Our starting design is an antibody Fv of 223 residues, and it has no reliably predicted way of sitting on its target, a recombinase family protein from Paenibacillus. Every structure and effect here is computed rather than measured, by predicting the complex and assessing its interface.

The target sequence, possibly a single domain of the protein, is: MSDKEAVIYCRVGREEQLMDKEAIIYCRTATTEQDINAQLELCKKHANEQGYTIENVFWDHGVSTNADRPKFDDLRKFMDGNPNGTLIVSSYDRLHRDSISMYNFIQFAKGANYNVVSASNNDSSLKELELICGIDKMVKEQEASE

The starting design is: VH: QVQLQESGPGLVKPSETLSLTCTVSGFLVSGRGWHWVRQAPGKGLEWLGVIYSSGETEYNTPFTSRLTISVDTSKNQFSLKLSSVTAADTAVYYCARGLGRSDDHWGQGTLVTVSS VL: EIVLTQSPDFQSVTPKEKVTITCRASQSIHKTLHWYQQKPDQSPKLLIKHASILESGIPSRFSGSGSGTDFTLTINSLEAEDAATYYCQQNLGGLATFGQGTKLEIK

Binder residues carry the label VH or VL, and numbering runs sequentially along each chain, without a standard antibody scheme.

We begin with VL G93N, in CDR-L3. Without a settled pose, we cannot say what the glycine touches. The predicted effect on affinity is detrimental. The pose stays uncertain, so contacts offer no explanation, and we keep the starting design.

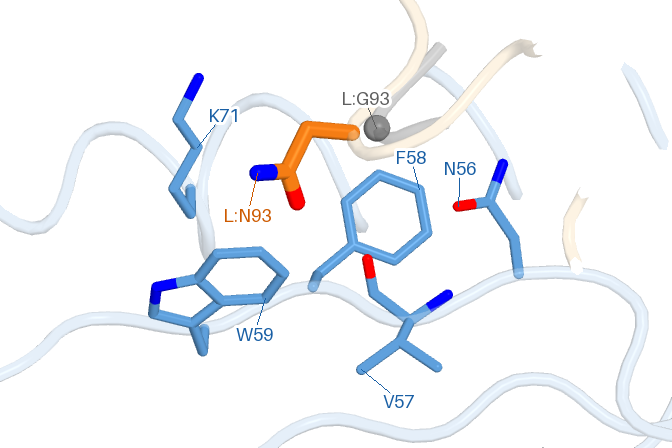
VL G93N is shown with target N56, V57, F58, W59 and K71, with the old side chain gray, the new one orange and target residues blue. Dashes in these pictures mark polar contacts in a single prediction; the text counts only contacts that most of the models share.

VH Y52W enlarges an aromatic residue in CDR-H2, whose partners are likewise unknown. This variant is predicted to be a weaker binder than the start. The larger ring may be harder to accommodate, but there is no dependable pose to check that against.

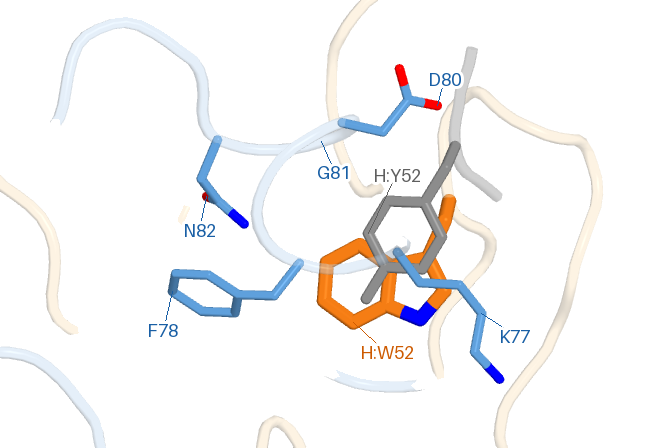
VH Y52W is shown with target K77, F78, D80, G81 and N82.

VH R32Y replaces a CDR-H1 arginine, also without assignable contacts. Following this substitution, the complex shows improved binding in the prediction. A defined pose emerges, with the tyrosine resting against target P83. Aromatic rings pair well with proline, and that fit probably helps anchor the loop. This becomes the best design so far.

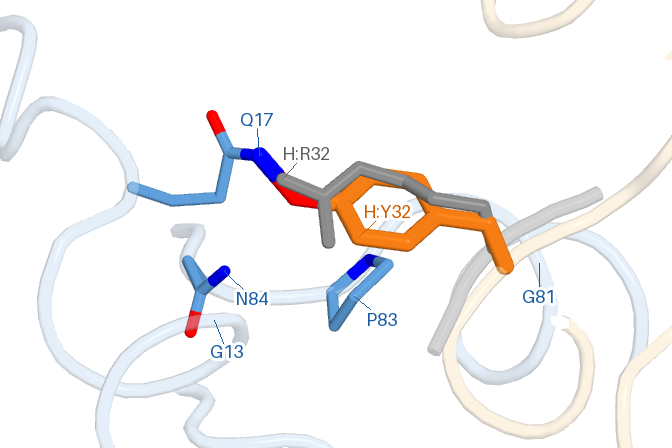
VH R32Y is shown with target G81, P83 and N84, with the old binder laid onto the new pose.

Next door, VH G31K puts lysine in place of a glycine that grazes target D80 and P83. No real effect on affinity is expected. The lysine only brushes P83 and forms no salt bridge, so its charge seems to add little. We keep glycine.

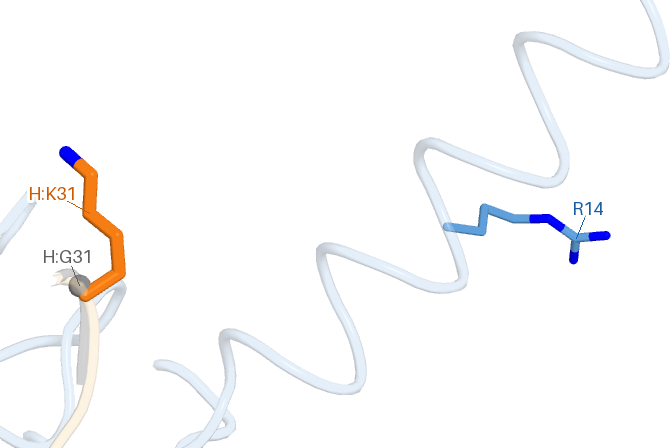
VH G31K is shown with target R14.

Now take VL G93F, where the glycine's backbone hydrogen-bonds to target N56. The variant is predicted to bind far more weakly than the best design so far. Its placement becomes uncertain, suggesting that this version of the binder does not readily accommodate the change.

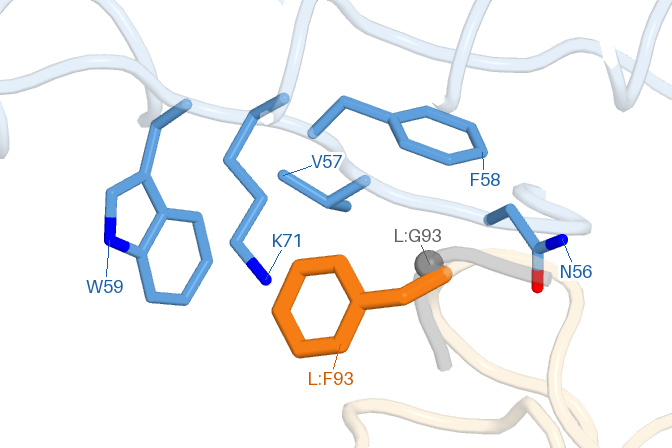
VL G93F is shown with target N56, V57, F58, W59 and K71.

VH S53Y changes a CDR-H2 serine whose backbone hydrogen-bonds to target D80, while its hydroxyl bonds to the backbone of D80. With tyrosine, modelled binding is severely impaired. No reliable pose remains, probably because the long ring cannot put a hydroxyl where serine does.

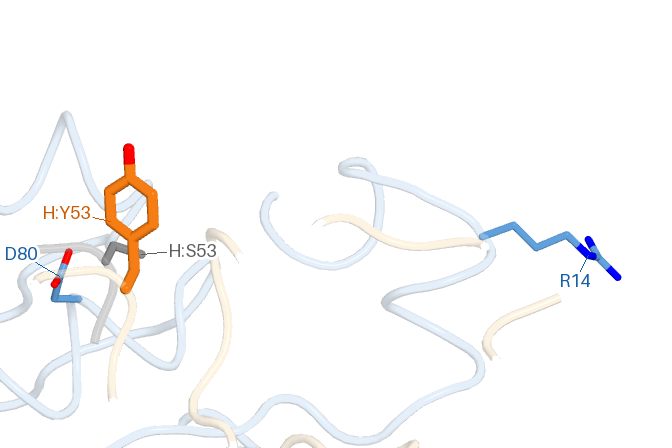
VH S53Y is shown with target R14 and D80.

VL K49R alters a framework lysine that forms salt bridges with target D20 and E22. The expected effect on affinity is negligible. Arginine bridges to E22 alone, which apparently suffices to match lysine. The lysine stays.

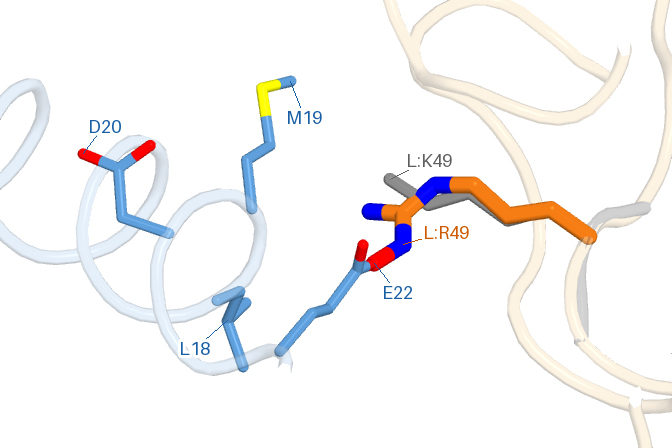
VL K49R is shown with target L18, M19, D20 and E22.

VH F27P replaces a CDR-H1 phenylalanine that has no consistent contact with the target. This variant is a much weaker binder in the prediction. It loses its defined pose. Proline restricts the backbone and removes an amide hydrogen, so it may distort the loop carrying VH Y32.

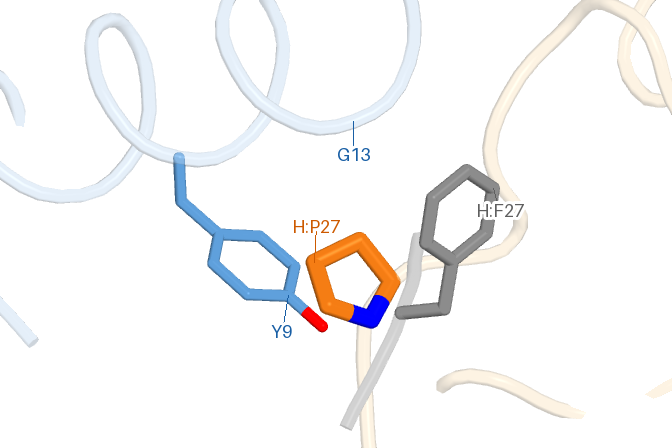
VH F27P is shown with target Y9 and G13, with the variant laid onto the earlier design's pose.

VH R97N sits at the base of CDR-H3, where the arginine has no lasting target partner. Following the substitution, predicted binding falls sharply. The binder can no longer be placed with confidence. Target contacts do not explain this, though the arginine may support the loop's shape.

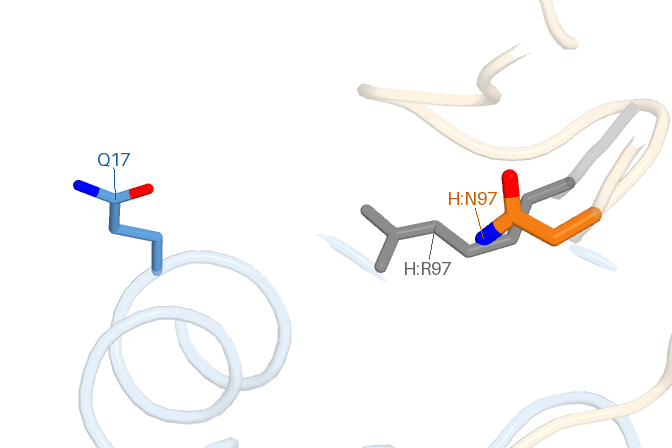
VH R97N is shown with target Q17.

VH S53E returns us to the serine that hydrogen-bonds with target D80. The computed effect on affinity is strongly detrimental. The pose becomes unreliable, and glutamate would bring negative charge toward an aspartate. Taken with the tyrosine result, this suggests the site needs a short side chain.

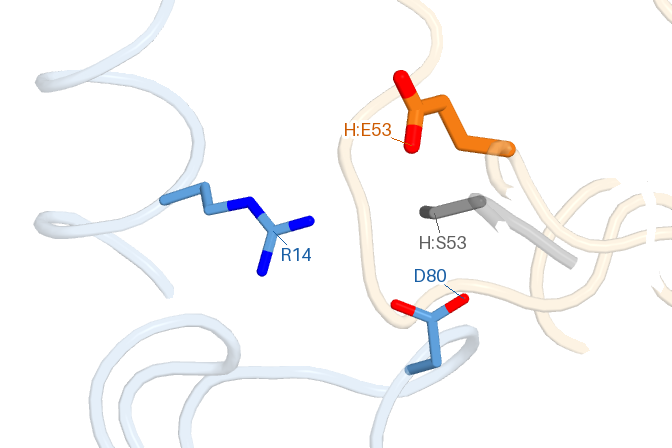
VH S53E is shown with target R14 and D80, with the variant laid onto the earlier design's pose.

VL T32V changes a CDR-L1 threonine lying against target N56. This variant is predicted to be a stronger binder than the best design so far. Valine lies against the same residue. Exchanging a hydroxyl for a methyl preserves the branched shape and may make the side chain easier to bury. We carry it forward with VH R32Y.

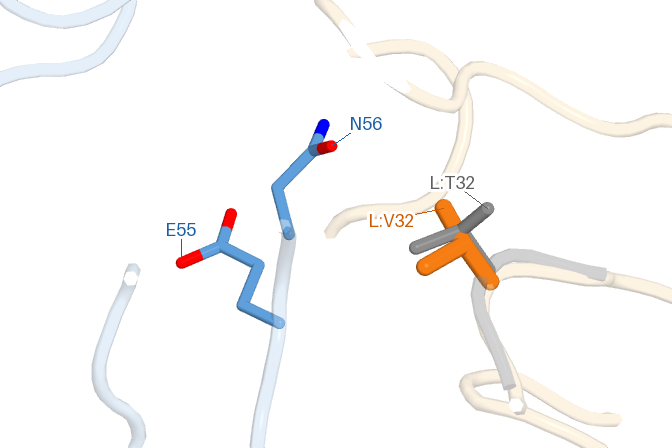
VL T32V is shown with target E55 and N56.

VH F27L replaces the CDR-H1 phenylalanine, which now just skims target V12. Following this substitution, modelled binding is essentially unchanged. Leucine makes no persistent target contact, but may support the loop in a way proline cannot. We retain phenylalanine.

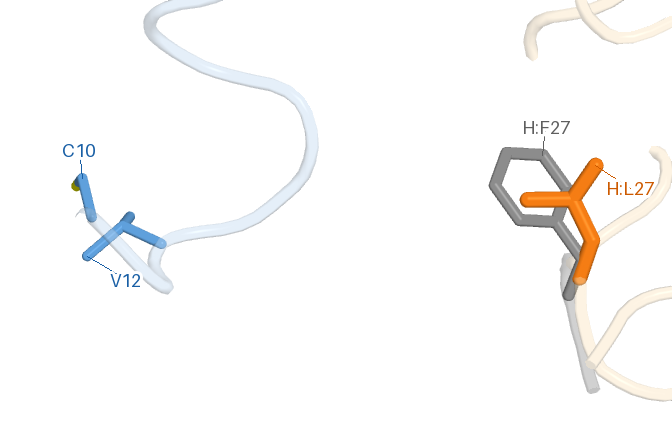
VH F27L is shown with target C10 and V12.

VH G31F adds a ring where glycine lightly touches target D80, G81 and P83. The predicted effect on affinity is a large loss. The binder shifts, and phenylalanine finds no stable partner. Since flexible lysine is tolerated here, the rigid bulk of the ring is a likely cause.

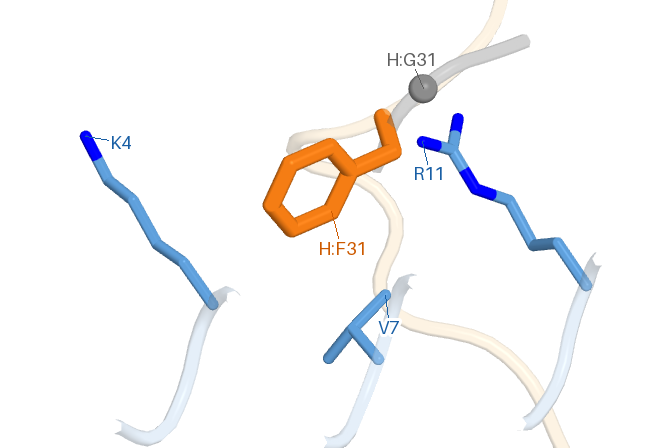
VH G31F is shown with target K4, V7 and R11.

VH D104N neutralizes a CDR-H3 aspartate that makes no sustained contact with the target. The variant is predicted to bind more strongly than the best design so far. Asparagine makes none either, so the contacts leave the gain unexplained. An indirect effect on charge or loop shape is possible, and we carry the substitution forward.

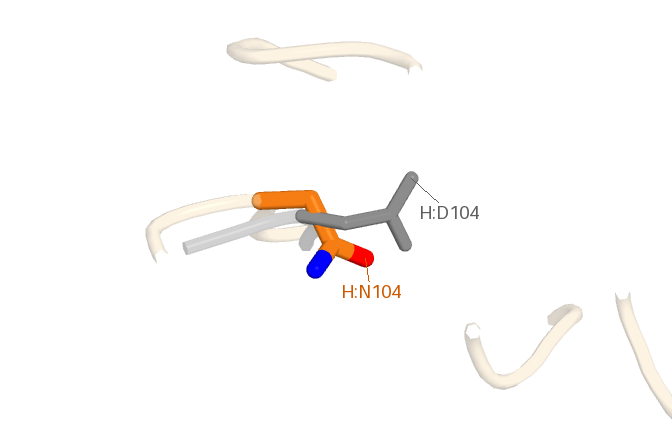
VH D104N is shown with no target residue close enough to draw.

VL K49H revisits the lysine paired with target D20 and E22. With histidine, the complex shows greatly impaired binding in the prediction. The new residue scarcely reaches E22. Neighbouring VL H50 loses its hydrogen bond and packing with E22, although it gains a bond to the backbone of target E55, and VH S53 loses its bond to the backbone of target D80. Histidine is shorter than lysine or arginine and mostly neutral, so this acidic patch probably needs both reach and positive charge.

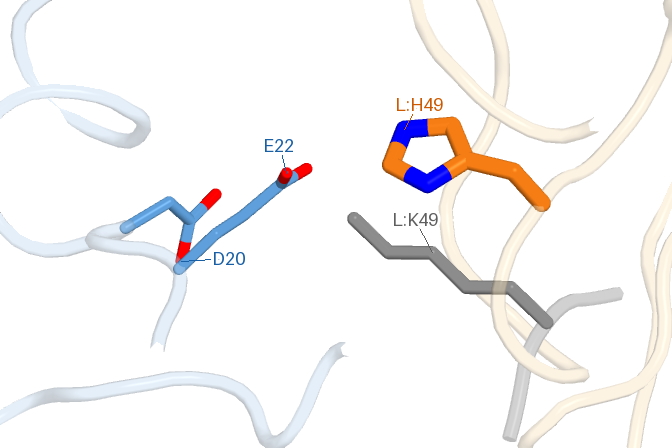
VL K49H is shown with target D20 and E22.

VH D103E lengthens a CDR-H3 aspartate with no regular target partner. The expected effect on affinity is severely detrimental. Glutamate has no such partner either. Elsewhere, VH S53 trades its bond to the backbone of target D80 for another hydrogen bond to that residue, and VL H30 gains packing and a hydrogen bond with target K44. A subtly rearranged interface may be responsible, but these contacts do not settle it.

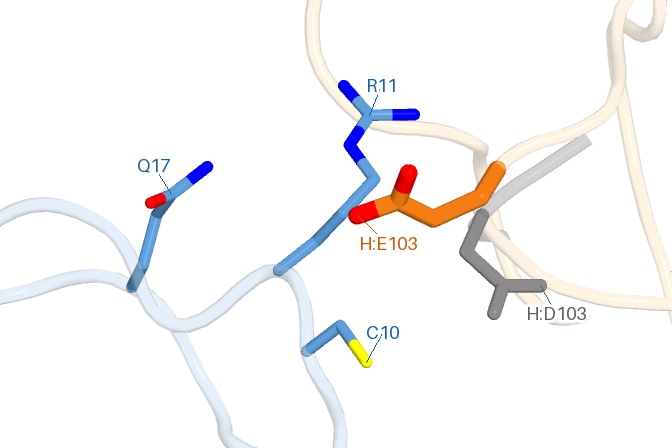
VH D103E is shown with target C10, R11 and Q17.

VL G93F now comes up in a binder that has acquired VL T32V and VH D104N, with the glycine backbone still bonded to target N56. This variant is predicted to bind about as well as the best design so far. Phenylalanine keeps that bond and lies against target V57, F58, W59 and K71. VH E56 also gains a salt bridge to target R76, and VL H30 meets target W59. The intervening substitutions may help the binder tolerate the ring, but the extra contacts bring no clear advantage, so glycine stays.

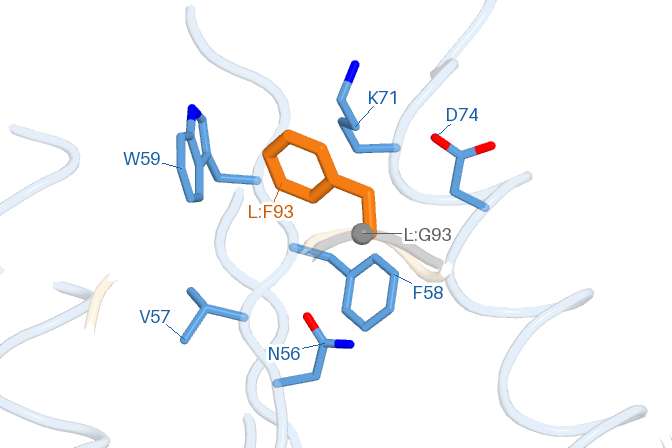
VL G93F is shown with target N56, V57, F58, W59, K71 and D74.

The best design overall combines VH R32Y, VL T32V and VH D104N. It has a confidently modelled interface and is predicted to bind far better than the start.

Its sequence is: VH: QVQLQESGPGLVKPSETLSLTCTVSGFLVSGYGWHWVRQAPGKGLEWLGVIYSSGETEYNTPFTSRLTISVDTSKNQFSLKLSSVTAADTAVYYCARGLGRSDNHWGQGTLVTVSS VL: EIVLTQSPDFQSVTPKEKVTITCRASQSIHKVLHWYQQKPDQSPKLLIKHASILESGIPSRFSGSGSGTDFTLTINSLEAEDAATYYCQQNLGGLATFGQGTKLEIK

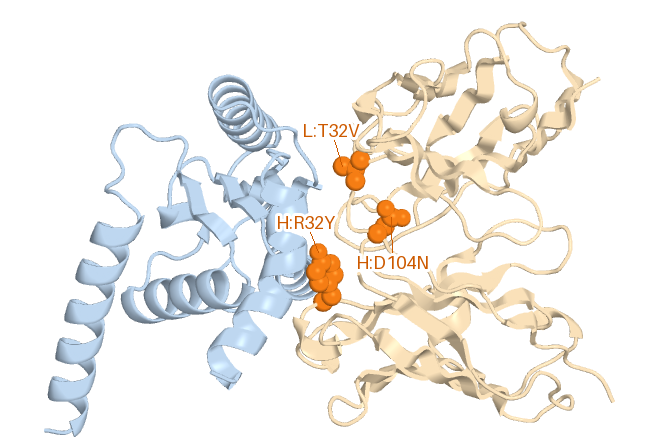
The whole final complex is shown with the target pale blue, the binder pale orange and the side chains that differ from the start as orange spheres.

So what does this target want? Around its helix end and loop, from K77 to P83, the predictions favor an aromatic ring at VH 32 against target P83, and a small serine at VH 53 bonded to target D80. VH Y52 rests on target K77 and G81, while the backbones of VH G33 and VH S54 bond to target G81 and D80, respectively. Complementary charges flank these contacts, with VH E58 meeting target K77 and VH R101 meeting target E55, though no variant tests those pairs.

Along the target's strands and their adjoining loops, the predictions favor a small hydrophobic residue at VL 32 against target N56, which also bonds to the backbones of VL N91 and VL G93. They favor a long, positive side chain at VL 49 facing target D20 and E22, with VL H50 alongside.

Away from direct contact, they favor neutral asparagine at VH 104, and keeping VH R97 and VH D103. They argue against proline at VH 27, a bulky ring at VH 31, tryptophan at VH 52, larger side chains at VH 53 and histidine at VL 49. At VL 93, glycine remains the safest choice, because the predicted cost of replacing it depends on the rest of the binder.